Designing a helical minibinder against the Kosmotoga transaldolase

An arginine in a loop marks one edge of this site on transaldolase from Kosmotoga, and it sits close to a helix glutamate of opposite charge, so a binder's charges have to be placed with care here.

Target sequence (possibly one domain of the protein): MLFIDDFSEEAVKLVENPVFSGLTTNPTILKRDRPNLTMLGAVVLLEKIPGTMHFVQGSVKNTEWIQFLAGLIETGKISASKFVIKLPWEPSIAAPISKQLKKMGLKTCATAVYSLRQYYTALATGVDYVAVYFDRMKRSGIDPVKRIQEMLKIGANTNSSPKILAASIKELQSAYELITIGVDSLTLPLNLAKEFVKGDFPMNDLEIFENEFRM
Starting binder, 91 residues: SLKKIRKELKSIRKEIRRLIKKYRSNPNQSESSKKMTLAMIFHFFVELDELERQLKKIRKSDPSLSGSVERLLAKIRRYRRKLRRFRREVQ

Co-folded model of the target and the binder:
Amino acid sequence: MLFIDDFSEEAVKLVENPVFSGLTTNPTILKRDRPNLTMLGAVVLLEKIPGTMHFVQGSVKNTEWIQFLAGLIETGKISASKFVIKLPWEPSIAAPISKQLKKMGLKTCATAVYSLRQYYTALATGVDYVAVYFDRMKRSGIDPVKRIQEMLKIGANTNSSPKILAASIKELQSAYELITIGVDSLTLPLNLAKEFVKGDFPMNDLEIFENEFRM
Amino acid sequence: SLKKIRKELKSIRKEIRRLIKKYRSNPNQSESSKKMTLAMIFHFFVELDELERQLKKIRKSDPSLSGSVERLLAKIRRYRRKLRRFRREVQ
Repeated sequence: MLFIDDFSEEAVKLVENPVFSGLTTNPTILKRDRPNLTMLGAVVLLEKIPGTMHFVQGSVKNTEWIQFLAGLIETGKISASKFVIKLPWEPSIAAPISKQLKKMGLKTCATAVYSLRQYYTALATGVDYVAVYFDRMKRSGIDPVKRIQEMLKIGANTNSSPKILAASIKELQSAYELITIGVDSLTLPLNLAKEFVKGDFPMNDLEIFENEFRM
Repeated sequence: SLKKIRKELKSIRKEIRRLIKKYRSNPNQSESSKKMTLAMIFHFFVELDELERQLKKIRKSDPSLSGSVERLLAKIRRYRRKLRRFRREVQ
């Protein structure tokens, strides 16, 4: 699946393209793109935005947002199935919260996962997604392709493994490499998302076919 | 567009009135019922804030619409006051 890692007005327009499944957000994206919008406010707005699935990040230290989110679901103001809740993955704290959210009908994501230990504890918890940060792994001295392939191998040895969402993608070559090794989902910054849906094949063929089309 | 915003505001007004009537008609308010009502109030504030943002953007891009924009902004302020009073009642 393909996502846009942005919540600007331009991203909201771009996500209308059915190539994208939805938006991914986090506290940094909200501060940059929607500085007056809270996590719960983002959920309310995202319900009305095109897409089948949106990612928002919850807090593992402040859990008051959970009861408000439950109220929004119970009143029918938001559809639980449209949301994946990302949790910063410290398993001892985040795993009980993930179980609670899944009972509410939400999907969950272990985010900021760098290690095989984090991946395996997320798998053992039954999260739906694991978010990995490709460029951040690389900058921290981790070979991101090798590490993600190890995660995929661990997941293949189980009946019900989380899907990998690759984030922190700085260039198209990295996106292609991640697709090639079998990553389920990518989230792209707005500039790469725009580039990704442009025609990169010789424009002459496309123009020739359109000019020769008869209905 | 202003037409879409007017329609949304009319819908929000009706929903607010329905929520207040439903809450006041029930003498046995559970903590769960209060929680759900507060979530609905929060939802309306978010919707009103987004419509206000869109209206201010329209006013900036087309000053000839300023009169229509100001009338809709006045409605938003009135609905916020009603929601704040109601929120205090629920809390």

That arginine is the target's Arg34, and its acidic neighbour is Glu9. Beyond them lie a greasy patch (Leu40, Gly41, Val44, Leu45, Phe68, Gly71, Leu72) and a charged far edge (Lys48, Glu74, Lys77). The binder covers the site mostly with its second helix: Phe42 and Val46 sit on the greasy patch, Glu50 pairs with Arg34, and Arg53 and Lys57 pair with Glu9. From the first helix, Glu15 reaches Lys77. All structures and all verdicts on binding below are computed; none has been measured.

The first candidate carries Ile12→Asp and Met36→Leu: probably a better binder, and the new reference. Residue 12, on the first helix, has no steady target contact before or after. Met36, on the second, rests on the target's Glu74 and Thr75; Leu36 keeps both and adds Gly71, while His43 loses Leu72. The added contact may help, but the two edits are not separated.

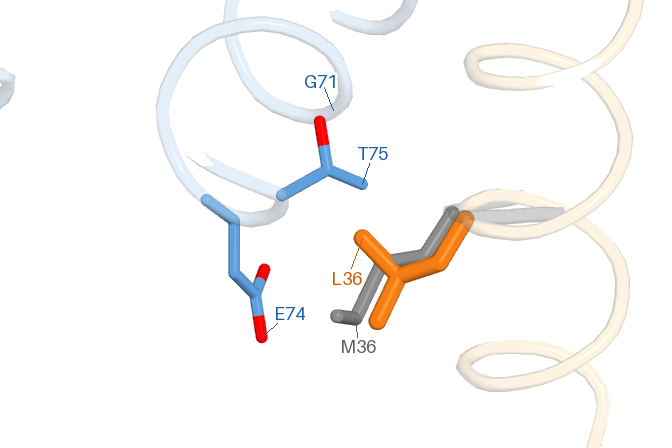
Met36→Leu beside the target's Gly71, Glu74 and Thr75, with the old side chain gray, the new one orange and the target's residues blue. Here and below, any dashes link polar atoms that lie close in one sampled model; the description keeps to bonds found in a majority of the models.

Now the edits are Phe42→Leu and Arg53→Met, and predicted binding gets far worse, so the reference stays. Phe42 lies against the target's Leu40, Gly41, Val44 and Phe68, while Arg53 pairs with Glu9 despite having Arg34 nearby. The model no longer places this variant with confidence. Leucine is smaller and not aromatic, and methionine cannot pair with Glu9; either loss could contribute.

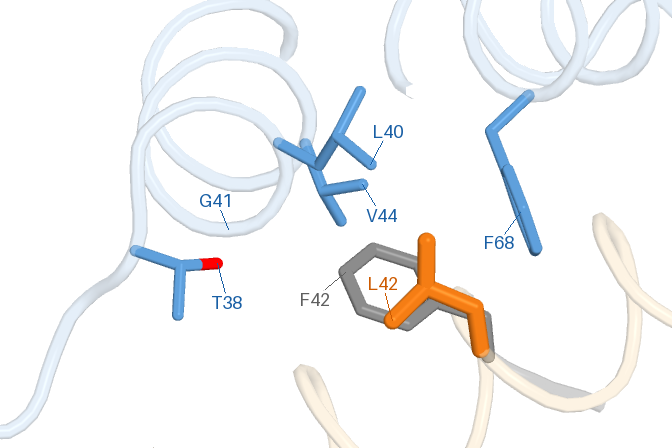
Phe42→Leu near the target's Thr38, Leu40, Gly41, Val44 and Phe68.

The next candidate combines Glu15→Lys, Lys35→His, Arg53→Glu and Lys57→His; the outcome is a complex predicted to be strongly destabilized, and the reference is kept. In the reference, Glu15 pairs with the target's Lys77, Lys35 rests on Gln67, and Arg53 and Lys57 both pair with Glu9. No reliable placement remains to compare. Two of the edits reverse a charge that had an opposite partner, a likely part of the trouble, though the four cannot be told apart.

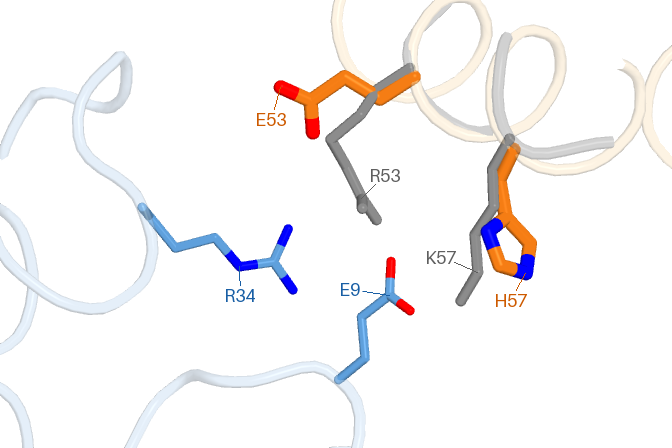
Arg53→Glu and Lys57→His near the target's Glu9 and Arg34, with the variant laid onto the earlier design's pose.

Against the target, the Leu36→Tyr variant is predicted to perform far worse than the reference, which stands. Leu36 sits on the target's Gly71, Glu74 and Thr75, and with tyrosine the model loses confidence in how the binder docks. This edit is alone, so the result belongs to it. Methionine and leucine are both accepted at this position, so the bulk of the tyrosine ring is a plausible cause.

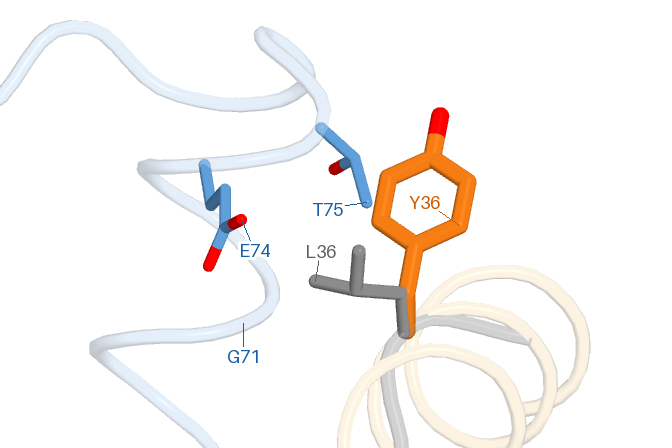
Leu36→Tyr near the target's Gly71, Glu74 and Thr75, with the variant laid onto the earlier design's pose.

With Ser32→Arg, predicted binding improves, and the edit is carried forward. Ser32, near the start of the second helix, makes no steady contact; Arg32 forms a salt bridge with the target's Glu74. Ala39 loses its contact with Leu72 in the same model. The new pairing of opposite charges probably outweighs that.

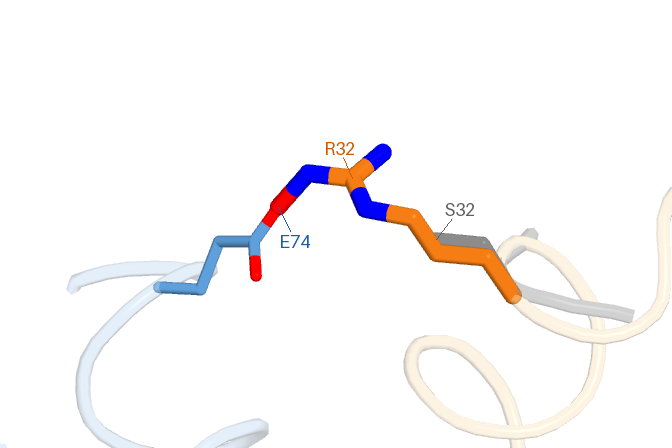
Ser32→Arg beside the target's Glu74.

Ala39→Val comes next: probably a better binder, and the new reference. Ala39 faces the greasy patch but touches only the target's Gly71. Val39 reaches Phe68, Gly71 and Leu72, and Arg53 also gains contact with Glu9. A slightly larger greasy side chain appears to fill this spot better.

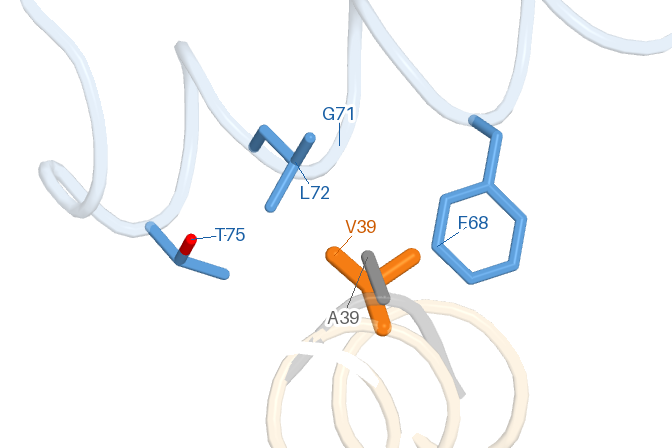
Ala39→Val near the target's Phe68, Gly71, Leu72 and Thr75.

When it comes to Glu47→Tyr, predicted binding gets worse, and the reference holds its place. Glu47 forms a salt bridge with the target's Lys48. Tyr47 still lies against that lysine but has no charge to offer it, which may explain the loss.

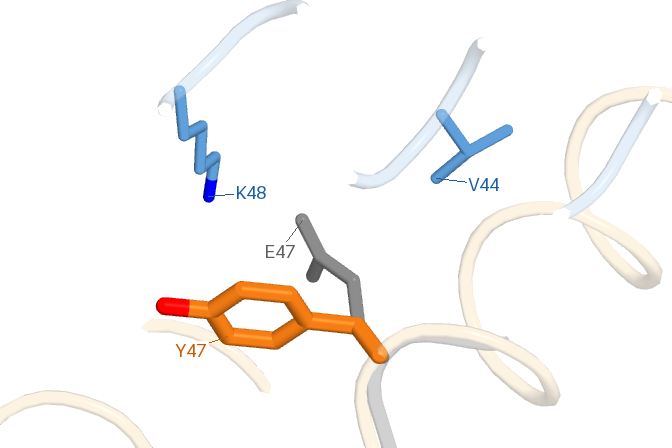
Glu47→Tyr near the target's Val44 and Lys48.

The outcome of Phe44→Tyr is a complex predicted to be about as stable as before, and the edit is not carried forward. Phe44 makes only marginal contact with the target's Lys77, whereas Tyr44 hydrogen-bonds to it. At this fringe position, the added polar contact seems to count for little.

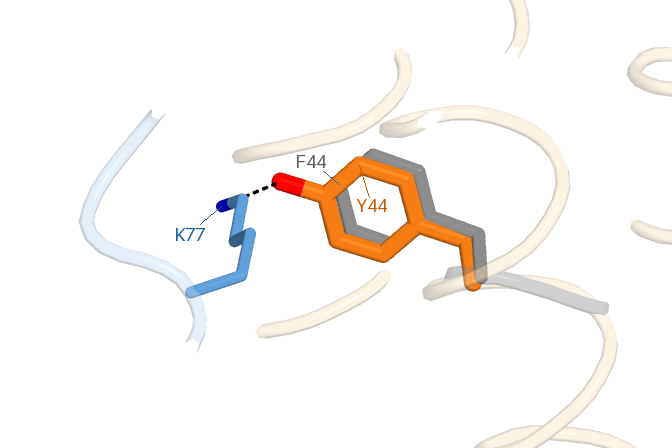
Phe44→Tyr beside the target's Lys77.

Against the target, the variant with Val39→Ala and Phe42→Ala is predicted to perform far worse than the reference, which remains. Val39 covers Phe68, Gly71 and Leu72; Phe42 covers Leu40, Gly41 and Phe68. Confidence in the docked position is lost. Both edits strip greasy bulk from the same patch. Alanine was present at 39 in earlier references, which hints that Phe42 matters more, but the pair is not separated.

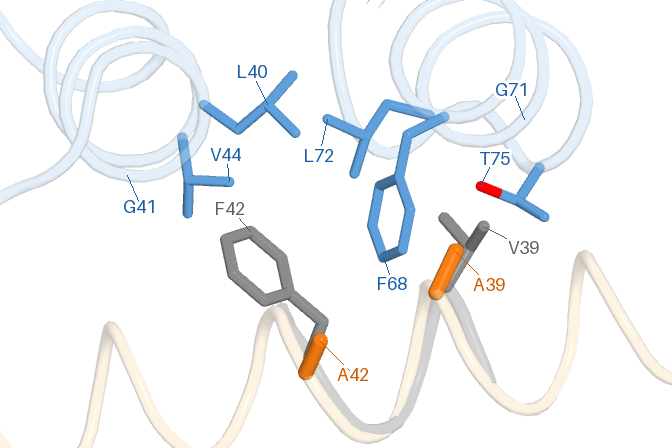
Val39→Ala and Phe42→Ala over the target's Leu40, Gly41, Val44, Phe68, Gly71, Leu72 and Thr75, with the variant laid onto the earlier design's pose.

With Lys35→Phe, His43→Val, Glu47→Tyr and Glu50→Asp together, predicted binding improves, and all four are carried forward. Lys35 only grazes the target's Gln67; Phe35 lies on Gln67 and Phe68. Val43 keeps the contacts of His43 with Val44 and Lys77. Tyr47 gives up the salt bridge with Lys48 but touches Val44 as well as Lys48. Asp50 keeps the salt bridge with Arg34 and the contact with Leu45. The extra greasy contact from Phe35 is a possible source of the gain, but no single edit can be credited, and Glu47→Tyr alone looked unfavorable earlier.

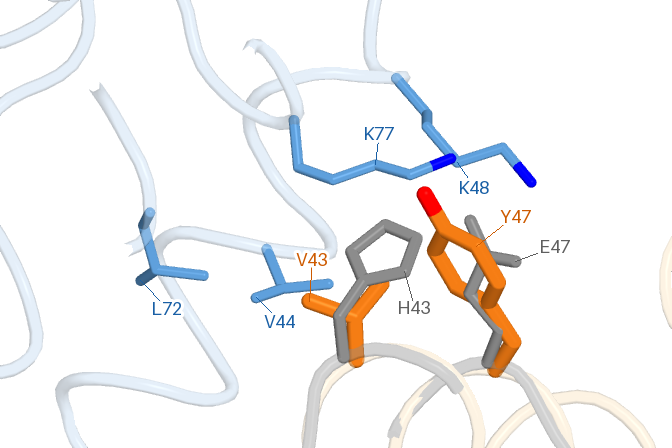
His43→Val and Glu47→Tyr near the target's Val44, Lys48, Leu72 and Lys77.

Another group follows, Glu8→His, Glu15→Lys, Arg32→Tyr and Arg53→Glu: probably a worse binder, so the reference stays. His8 and Lys15 have no steady contact, and the salt bridge from Glu15 to the target's Lys77 is gone. Tyr32 only grazes Glu74, Glu53 leaves Glu9 for a slight touch on Asn36, and Leu36 loses Gly71. Three salt bridges disappear at once, a likely reason, with no way to rank them.

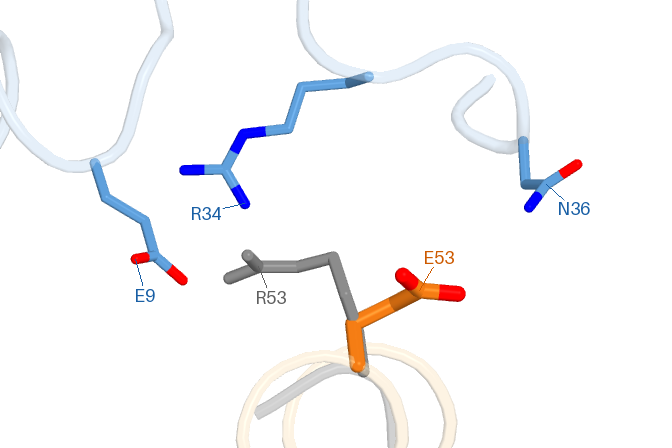
Arg53→Glu near the target's Glu9, Arg34 and Asn36.

Now, with Asp50→Lys, predicted binding gets far worse, and the reference is unchanged. Asp50 pairs with the target's Arg34 and touches Leu45; with lysine, the model finds no dependable placement. The edit is alone, and it sets a positive charge where the partner is also positive, so repulsion is the likely reason.

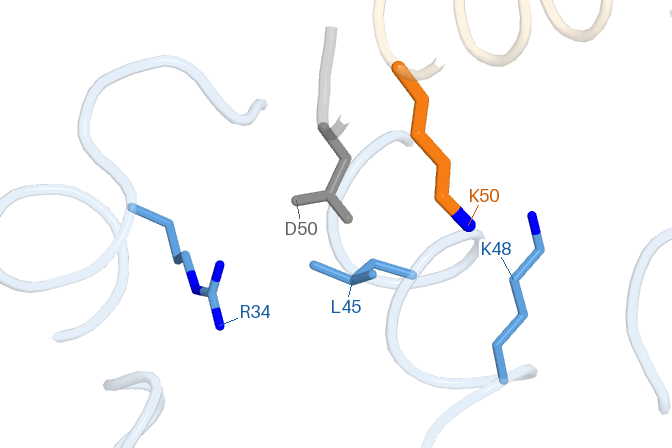
Asp50→Lys near the target's Arg34, Leu45 and Lys48.

The outcome of Arg32→Asn is a complex predicted to be about as stable as the reference, which is retained. Arg32 has a salt bridge with the target's Glu74, and Asn32 replaces it with a hydrogen bond. A polar, uncharged partner appears to serve nearly as well here.

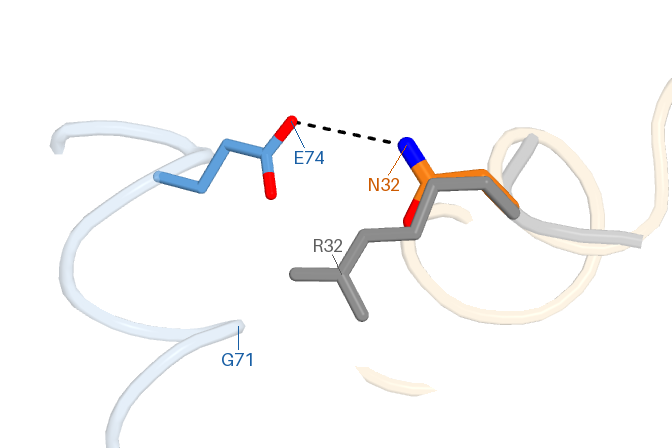
Arg32→Asn near the target's Gly71 and Glu74.

Against the target, the Met40→Asp variant is predicted to perform about on par with the reference, and it is not adopted. Met40 lies on Thr75 and Lys77. Asp40 forms a salt bridge with Lys77, but Glu15 loses its own bridge to that same lysine. One acid seems to take over from the other, which would explain the even result.

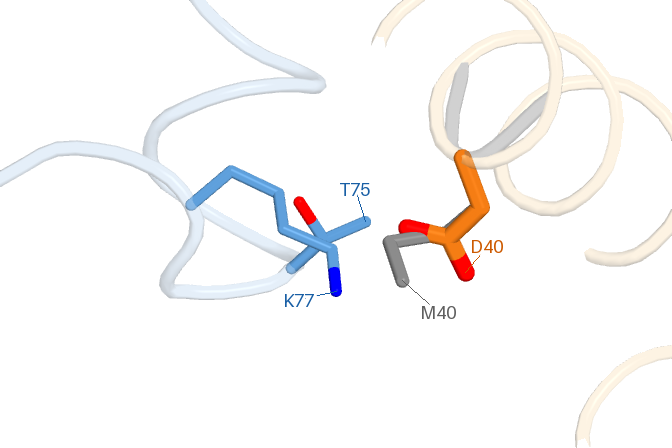
Met40→Asp near the target's Thr75 and Lys77.

With Glu8→Tyr, Arg32→Ala, Phe35→Leu and Arg53→His, predicted binding worsens, and the reference stands. Tyr8 and Ala32 have no steady contact, so the bridge to the target's Glu74 is lost. Leu35 keeps Gln67 but not Phe68, and His53 keeps only a hydrogen bond to Glu9. Contact is thinner at several points, and the edits cannot be weighed singly.

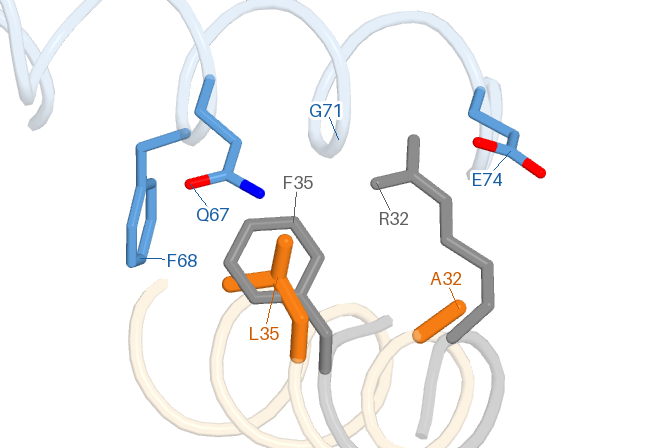
Phe35→Leu and Arg32→Ala near the target's Gln67, Phe68, Gly71 and Glu74.

The best design overall is therefore the one that took on Phe35, Val43, Tyr47 and Asp50, on top of Asp12, Arg32, Leu36 and Val39. It is predicted to bind far better than the starting binder, with a confidently modelled interface.

Final design: SLKKIRKELKSDRKEIRRLIKKYRSNPNQSERSKFLTLVMIFVFFVYLDDLERQLKKIRKSDPSLSGSVERLLAKIRRYRRKLRRFRREVQ

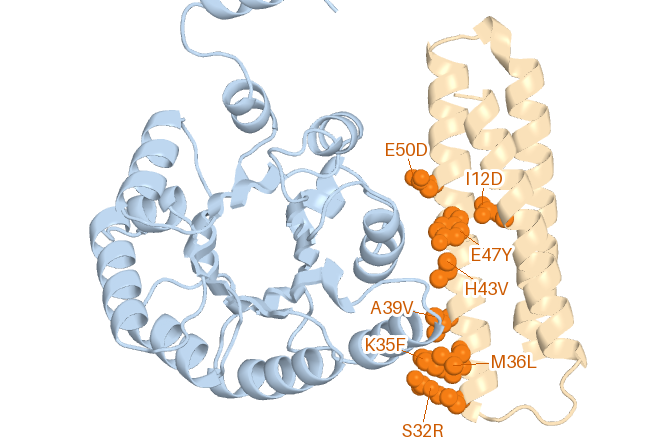
The whole final complex, target pale blue and binder pale orange, with side chains that differ from the start as orange spheres.

What the predictions favor for this target is a greasy strip on one helix, flanked by well-matched charges. At the center, keep Phe42: leucine and alanine both appeared only in failing pairs, so the case is strong but not isolated. Position 39 favors valine over alanine, and position 36 wants a compact greasy side chain, not tyrosine. Phenylalanine at 35 looks useful, though it was never tested alone. Val46 touches Gly41, Val44 and Leu45 and was never varied.

Around the strip, position 50 needs an acid for Arg34, and lysine there is the clearest thing to avoid. Positions 53 and 57 pair with Glu9 through basic side chains; every replacement tried at either came in a losing group. At 32, arginine or asparagine can answer Glu74. Lys77 wants an acid, from either 15 or 40. Position 47 remains open, since tyrosine looked worse alone yet belongs to the best design.